The target is the head-tail connector protein from Nitrobacteraceae, possibly a single domain of it.

Target sequence: MPIVVVTPPTVFPVSRADAKKHLHAEEFADDDVYIDGLIAAATGHMDGPAGSLGRAIMPQVLEWRGDSFGFCDIRLAFPPVVNIVSVKYDDEDGAEQIVPGTDYRLVGQPGMPRVALTYGASWPQVMSQSEAVRVRYNAGYPDAASVPAPIKQAILLLVGHWYANREAVVVGSTVAELPLAVRGLLFPFQSLA

Starting nanobody, numbered sequentially along the chain: QVQLVETGGGLVQPGGSLKLSCAASGSISSFNMVGWYRQAPGKQRELVATMVGESLTLSEDSVKGRFTISRDNAKNTVYLQMNSLKPEDTAVYYCNARDVDFFATFYWGQGTQVTVSS

The two are predicted to dock like this:
């Protein structure tokens, strides 16, 4: 797995208030903590490297780790990619070094974000070891308002389903139509990492 | 199919501590929401604490600062550390785990009794 989470998101695409409106629960506070948990669970299913969507939804810091710079541009997973924070490497003596920001560019936006060399630049020599190269970058939509509506609706559908079933004492429970609706909303945003 | 079994309940004096364990019959690493609920006599089952993913914890205000949920995926076990116990914490405590991959797969334990009285 070449991508790790450096800083996880601190916010969610759907607020408690939005979820309570969807659930018709604005008059109650008794379920507020539970609703927060459902929002977090639904979001975690989709957002970032731990999610199934292949996208960063809320702002987060990710890091690509590789053994070398390679011969091709470094593809960055989990769009939208915002910018590159740093490119670091272990030199031949094992000391951590920083590639100057003028030596590389973020290219291929929005469809195929990659780190490429600036014309005339070259990658430095790296120590022969695992994860000797580390590219840190910002990813995700800038705020909840910027998150595409179908993603927010998919979260609300999951929250609504789980909320309606909170009182059941069951061993395994499935709803066939929910996966199709959620999958349909998310299909345009699926990304191969 | 995963089975959940709670242990660690019992009788304790006010101010005391208990640690509940919820042992799963299979891997819990795929469960992105685990939690503890309680049901006092004559009351509805209520959420006490939940963990979303590996690290995000949420607790009801009545237990915040006193109860801590944790999980150990290697041992397939969920825990509830209960400190500064009060008589109003007396209830049957249930473990819950959810696999939220698009189907709401819910697993409940059978419960363990916690009684706080002098």

All structures and binding outcomes here come from computed predictions, not from measurements.

## Round 1

The binder received N32->E in CDR1 and L58->H in CDR2. Predicted affinity fell sharply, and the starting design remained the reference. N32 had only grazed target A41, while L58 had packed against target D36, both on a helix. The variant could not be placed with confidence, so neither the added charge nor the swap of leucine for a polar ring could be singled out.

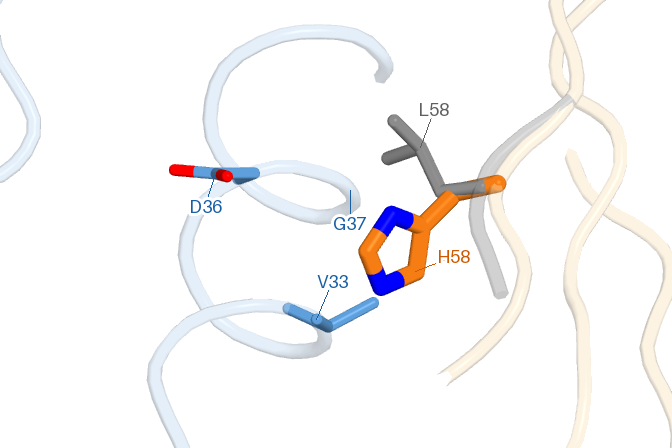
L58->H near target V33, D36 and G37, with the variant laid onto the earlier pose (old side chain gray, new one orange, target residues blue). In every panel, a dashed line is a polar contact in that particular model; the text goes by what most predictions agree on, which may be fewer bonds.

## Round 2

R98->K and T105->S, both in CDR3, raised predicted affinity and were carried forward. R98 had packed on target Y34 and hydrogen-bonded to it, and lysine kept only the packing in this model. S105 brushed target V170, where threonine had made no steady contact, and binder F106 began to pack on target N165. Slimmer side chains may have let CDR3 settle closer, though the gain belonged to the pair.

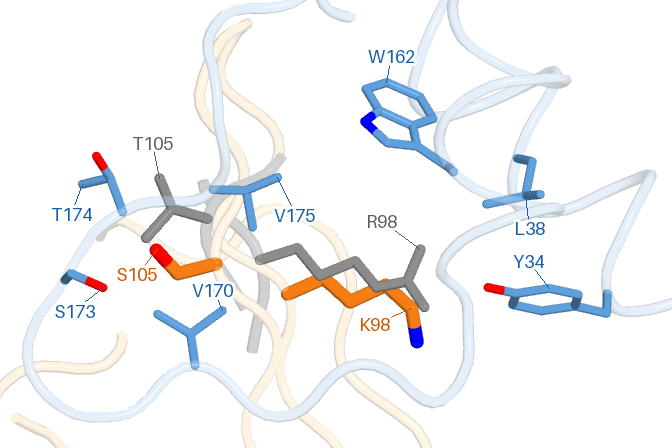
R98->K and T105->S, with target residues including Y34, W162 and V170.

## Round 3

With L58->I and S59->N in CDR2, predicted affinity dropped steeply, and the reference stood. L58 had rested on target D36, and S59 had just reached target V33. Isoleucine preserves leucine's size and hydrophobicity, while asparagine is bulkier than serine. With no reliable pose for the variant, the contacts could not explain the loss.

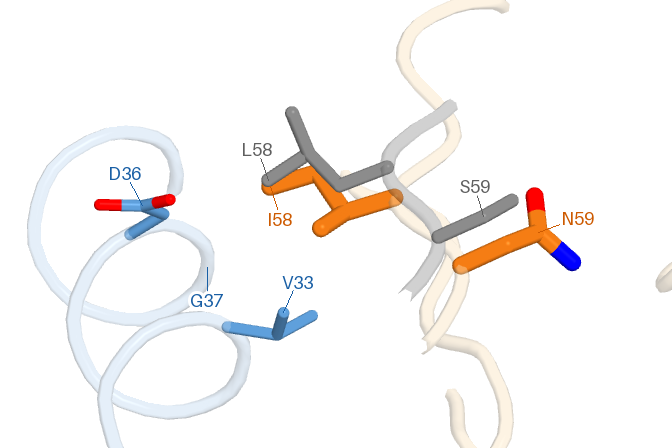
L58->I and S59->N beside target V33, D36 and G37.

## Round 4

Y107->S was made alone in CDR3. Predicted affinity rose, and this design became the reference. The tyrosine had no steady contact, and serine only skimmed target V169, so the larger changes lay elsewhere. Binder M33 gained packing on target A41, framework Y37 on target Y34, and K98 on target W162. Binder F102 left target V182, and F106 left target N165 and R166. Removing the bulky ring apparently let the binder reseat against the helices.

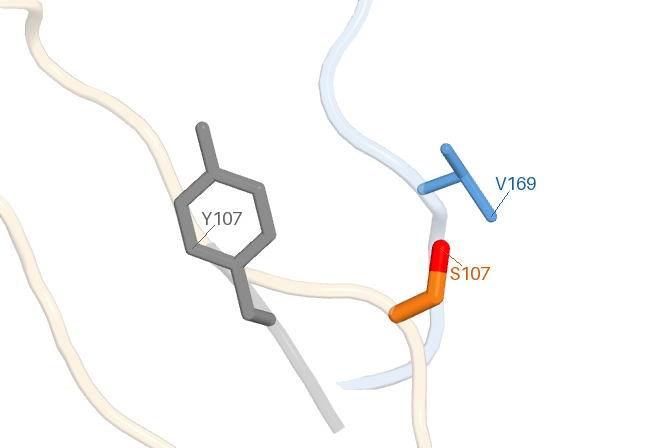
Y107->S near target V169, with the old binder laid onto the new pose.

## Round 5

Pairing L58->E in CDR2 with F102->Y in CDR3 brought a large fall in predicted affinity, and neither was kept. L58 had packed on target D36, and F102 had been in marginal contact with target V175. No dependable pose emerged. Glutamate beside that aspartate could introduce charge repulsion, a plausible but untested explanation, since the tyrosine arrived with it.

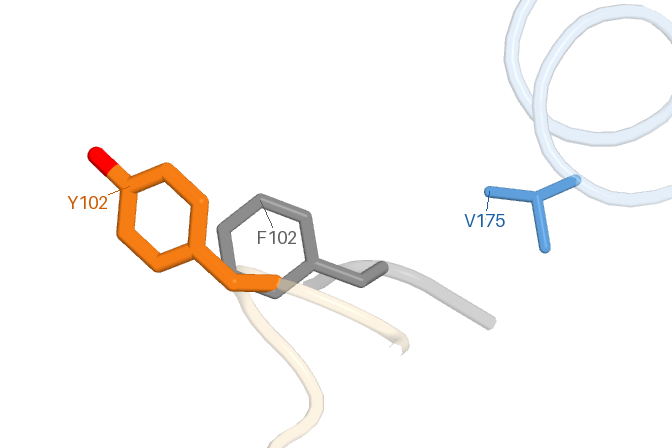
F102->Y near target V175, with the variant laid onto the earlier pose.

## Round 6

The CDR3 edits F103->V and S105->G lowered predicted affinity and were set aside. F103 had packed on target L158, L178 and P179, with a backbone hydrogen bond to target H161. Valine lost all of this and merely grazed target V175. S105 had lightly touched target W162, N165 and V170, of which glycine retained only V170. The missing aromatic ring seemed the likelier cost, although glycine could also have loosened the loop.

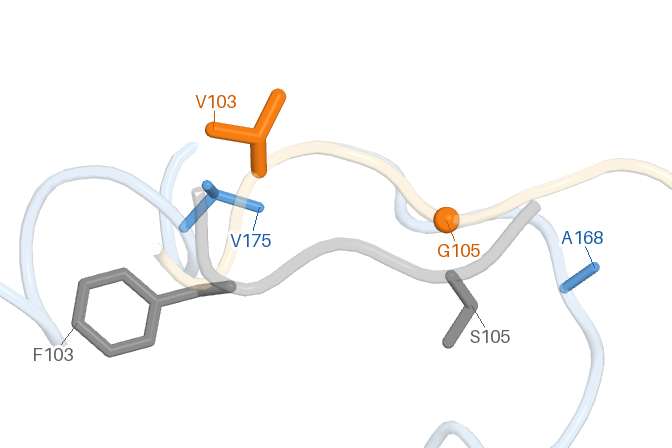
F103->V and S105->G near target A168 and V175, with the old binder laid onto the new pose.

## Round 7

F103->T was tested by itself in CDR3, and predicted affinity fell. Threonine made no steady contact, giving up the packing on target L158, L178 and P179 and the backbone bond to target H161. New packing of binder K98 on target L38 did not compensate, so the reference was unchanged. This isolated position 103 and suggested that its largely nonpolar patch needs a big hydrophobic side chain.

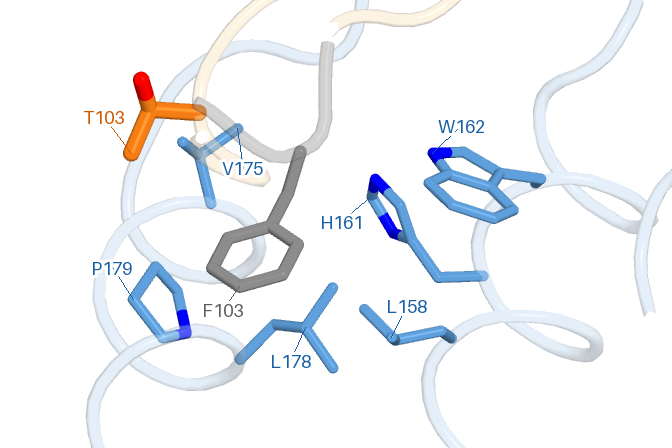
F103->T among target residues including L158, H161, L178 and P179.

## Round 8

S59->P in CDR2 was combined with V100->I in CDR3. Predicted affinity fell a long way, and the pair was discarded. S59 had scarcely touched target V33, whereas V100 had packed on target H45 and W162. Proline restricts the backbone, and isoleucine adds bulk at what may be a snug site. Either could have mattered, but the variant's position was too uncertain to tell.

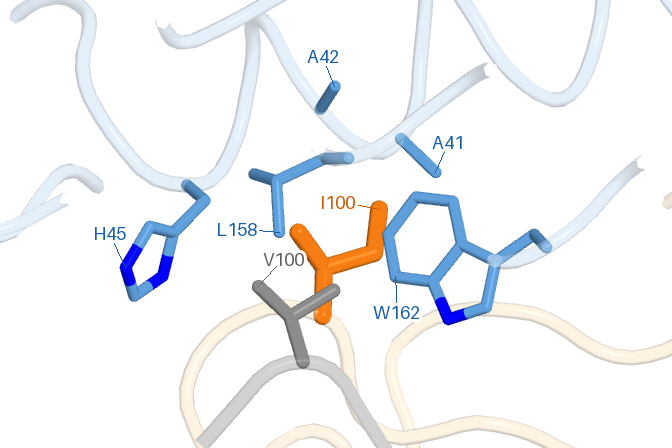
V100->I near target A41, A42, H45, L158 and W162, with the variant laid onto the earlier pose.

## Round 9

After M33->E in CDR1 and K98->I in CDR3, predicted affinity was far lower, and the reference stayed. M33 had lain across target Y34, G37, L38 and A41. In the current reference, K98 hydrogen-bonded to target Y34 and packed on target W162. No trustworthy pose was found. Glutamate would put a charge on a mostly nonpolar helix face, and isoleucine lacks lysine's reach and hydrogen-bonding tip, so both were plausible causes.

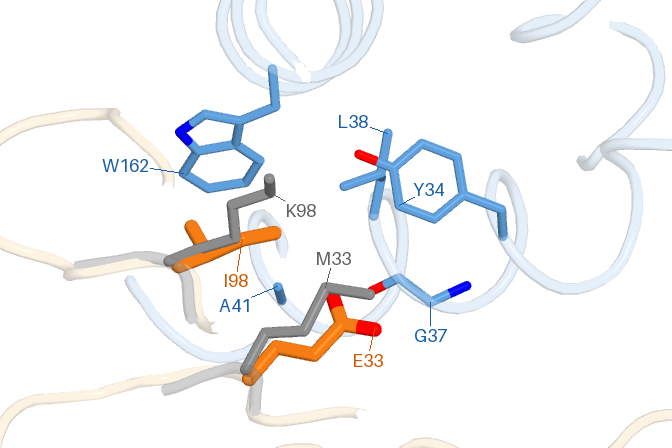
M33->E and K98->I with target Y34, G37, L38, A41 and W162.

## Round 10

The single CDR2 edit L56->Y left predicted affinity about level and was not adopted. Leucine had only brushed target F12, in a loop, and A40, on the helix. Tyrosine packed on both, as its larger ring would allow, but the fuller contact brought no evident benefit.

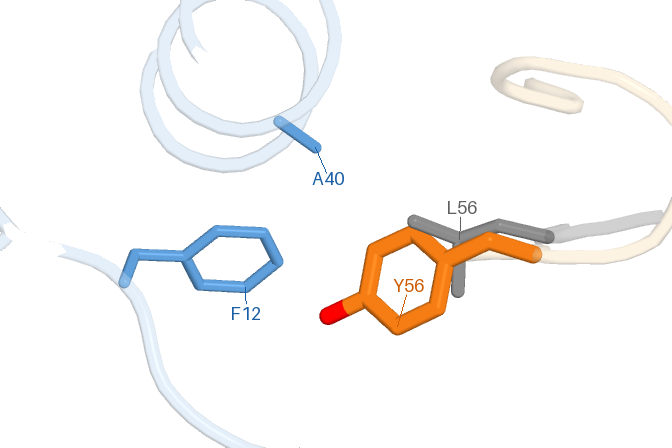
L56->Y beside target F12 and A40.

## Round 11

V100->K and S107->V went into CDR3 together. Predicted affinity fell heavily, and both were dropped. V100 had packed on target H45 and W162, while S107 had just grazed target V169. The variant had no credible pose. A long, charged lysine would probably fit poorly against those rings, though valine at 107 might also have disturbed the loop.

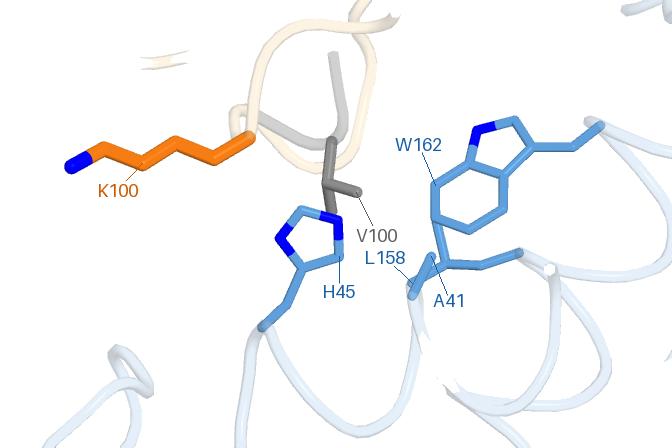
V100->K near target A41, H45, L158 and W162.

## Round 12

With D101->E and F106->Y in CDR3, predicted affinity declined, so the reference was retained. The longer glutamate packed on target H45, which aspartate had hardly reached. Neither aromatic residue at 106 made a steady contact, and binder Y37 lost its packing on target Y34. These shifts did not clearly explain the decline, but closer contact with H45 was not enough to prevent it.

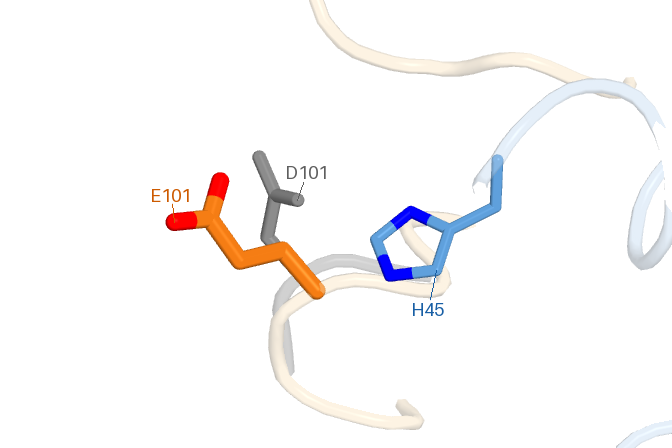
D101->E beside target H45.

## Round 13

S59->M in CDR2 and F103->D in CDR3 produced a steep fall in predicted affinity and went no further. Methionine skimmed target V33, just as serine had. Aspartate lost the hold on target L158, L178 and P179 and the backbone bond to target H161, ending up loosely beside target S173. A small, charged residue probably suited this hydrophobic patch poorly, consistent with the valine and threonine results, although M59 may have added to the loss.

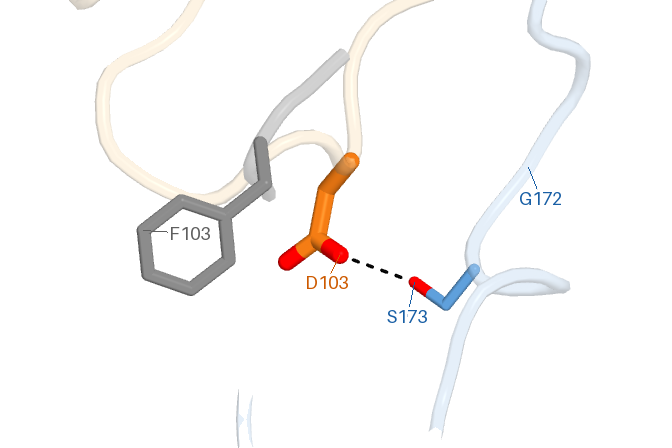
F103->D near target G172 and S173, with the old binder laid onto the new pose.

## Round 14

The CDR3 pair V100->T and A104->Y reduced predicted affinity and was not kept. Threonine only grazed target H45, where valine had packed on both H45 and W162. Tyrosine extended the packing at 104 from target V170 to its loop neighbor V171, and binder K98 gained target L38. Threonine has roughly valine's shape, so its polar hydroxyl may have cost more than the new packing returned, though neither edit was tested alone.

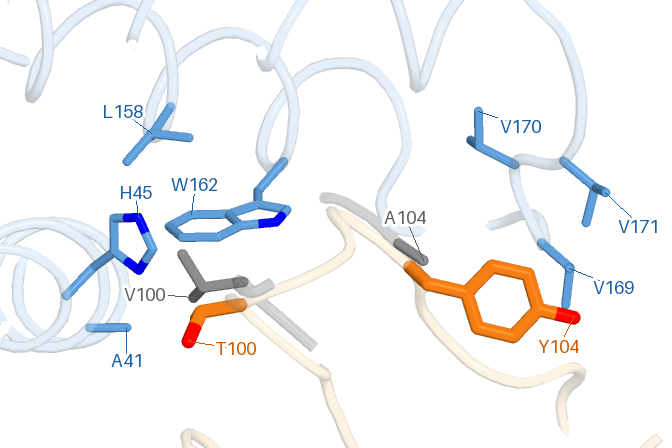
V100->T and A104->Y, with target residues including H45, W162, V170 and V171.

## Round 15

D101->W and F102->Y were made together in CDR3. Predicted affinity rose, making this the new reference. Where aspartate had hardly met target H45, tryptophan hydrogen-bonded to it and packed on target H45, M46, L158, V182 and L186. Y102 also packed on H45, replacing phenylalanine's faint contact with target V175. Binder V100 gained packing on target A41 and A42 and a backbone hydrogen bond to target W162, while binder Y37 lost target Y34.

The indole appeared to fill a hydrophobic pocket between helices that aspartate had left unused. That made it the likelier contributor, but it was never tried without Y102. The tyrosine was tolerated here, which cast more suspicion on L58->E in round 5.

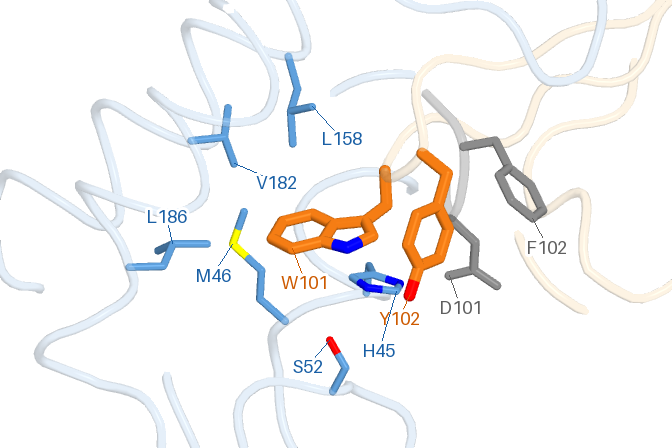
D101->W and F102->Y near target H45, M46, L158, V182 and L186, with the old binder laid onto the new pose.

## Round 16

L58->I in CDR2 and S105->N in CDR3 made no clear difference to predicted affinity, and the reference held. Isoleucine packed on target D36 as leucine did. In this reference, S105 packed on target W162, hydrogen-bonded to the backbone of target V169 and paired backbone to backbone with target V171. Asparagine kept the packing and bonded to the backbone of target A168 and V170 instead, apparently an even trade. The tolerance of I58 pointed toward S59->N in round 3, though the binder had changed since then.

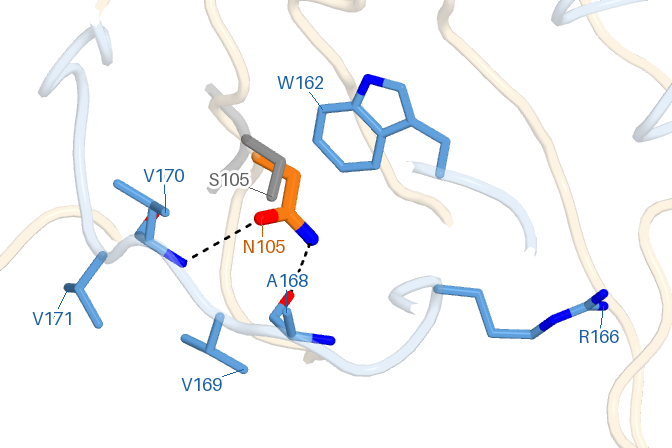
S105->N beside target W162 and the loop containing A168, V169, V170 and V171.

## Round 17

Predicted affinity was essentially unchanged by D99->S in CDR3, and the edit was not carried forward. Both side chains made only glancing contact with target W162, suggesting that the charge at 99 mattered little to the interface.

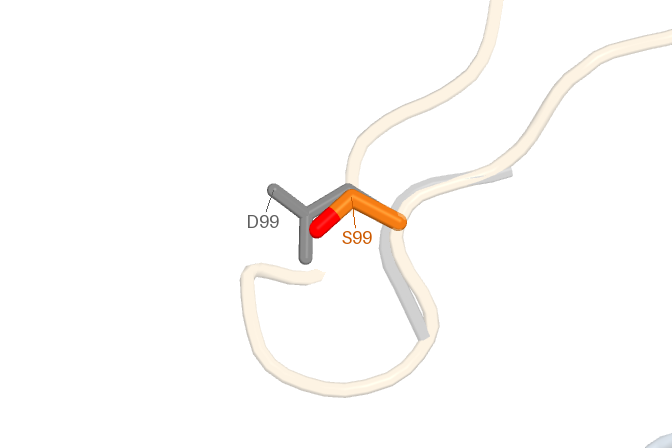
D99->S, with no target residue close enough to be drawn.

## What the predictions favor

The best design was the reference from round 15, carrying R98->K, D101->W, F102->Y, T105->S and Y107->S. Its predicted affinity was far above that of the starting nanobody, and its modelled interface was moderately confident.

Final sequence: QVQLVETGGGLVQPGGSLKLSCAASGSISSFNMVGWYRQAPGKQRELVATMVGESLTLSEDSVKGRFTISRDNAKNTVYLQMNSLKPEDTAVYYCNAKDVWYFASFSWGQGTQVTVSS

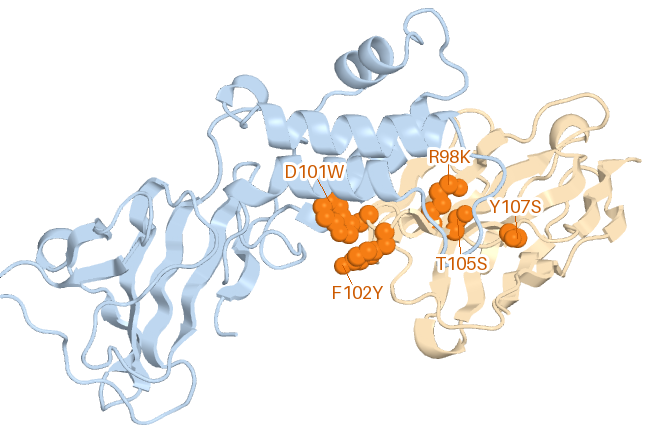
The whole final complex, with the target pale blue, the binder pale orange and side chains that differ from the start as orange spheres.

The predictions favored a CDR3 that covered the target's hydrophobic helix surfaces with large aromatics. Binder W101 occupied the site formed by target H45, M46, L158, V182 and L186, with Y102 alongside on H45. Binder F103 covered target L158, H161, L178 and P179, and had the most direct support, since replacing it alone lowered predicted affinity. Compact, nonpolar V100 fitted against target A41, A42 and W162, and long K98 spanned target Y34 and W162. Small serine was favored at 107, while 105 accepted serine or asparagine to bond with the target's loop backbone.

Outside CDR3, the models placed nonpolar binder residues M33, L47, V52 and L58 along the target helix from V33 to A41, with N32 bonding to the backbone of A41. Framework R45 formed a salt bridge with target E167, and W108 packed on it. Of these, L47, V52, R45 and W108 were never varied. Extra bulk at binder 56 and loss of charge at 99 made little difference.

The clearest thing to avoid was a smaller or polar residue at binder 103. With less certainty, because the edits came in pairs, the predictions also argued against replacing S59 or V100, putting a charge at 33, shortening K98 to a nonpolar residue, or setting an acid at 58 opposite target D36.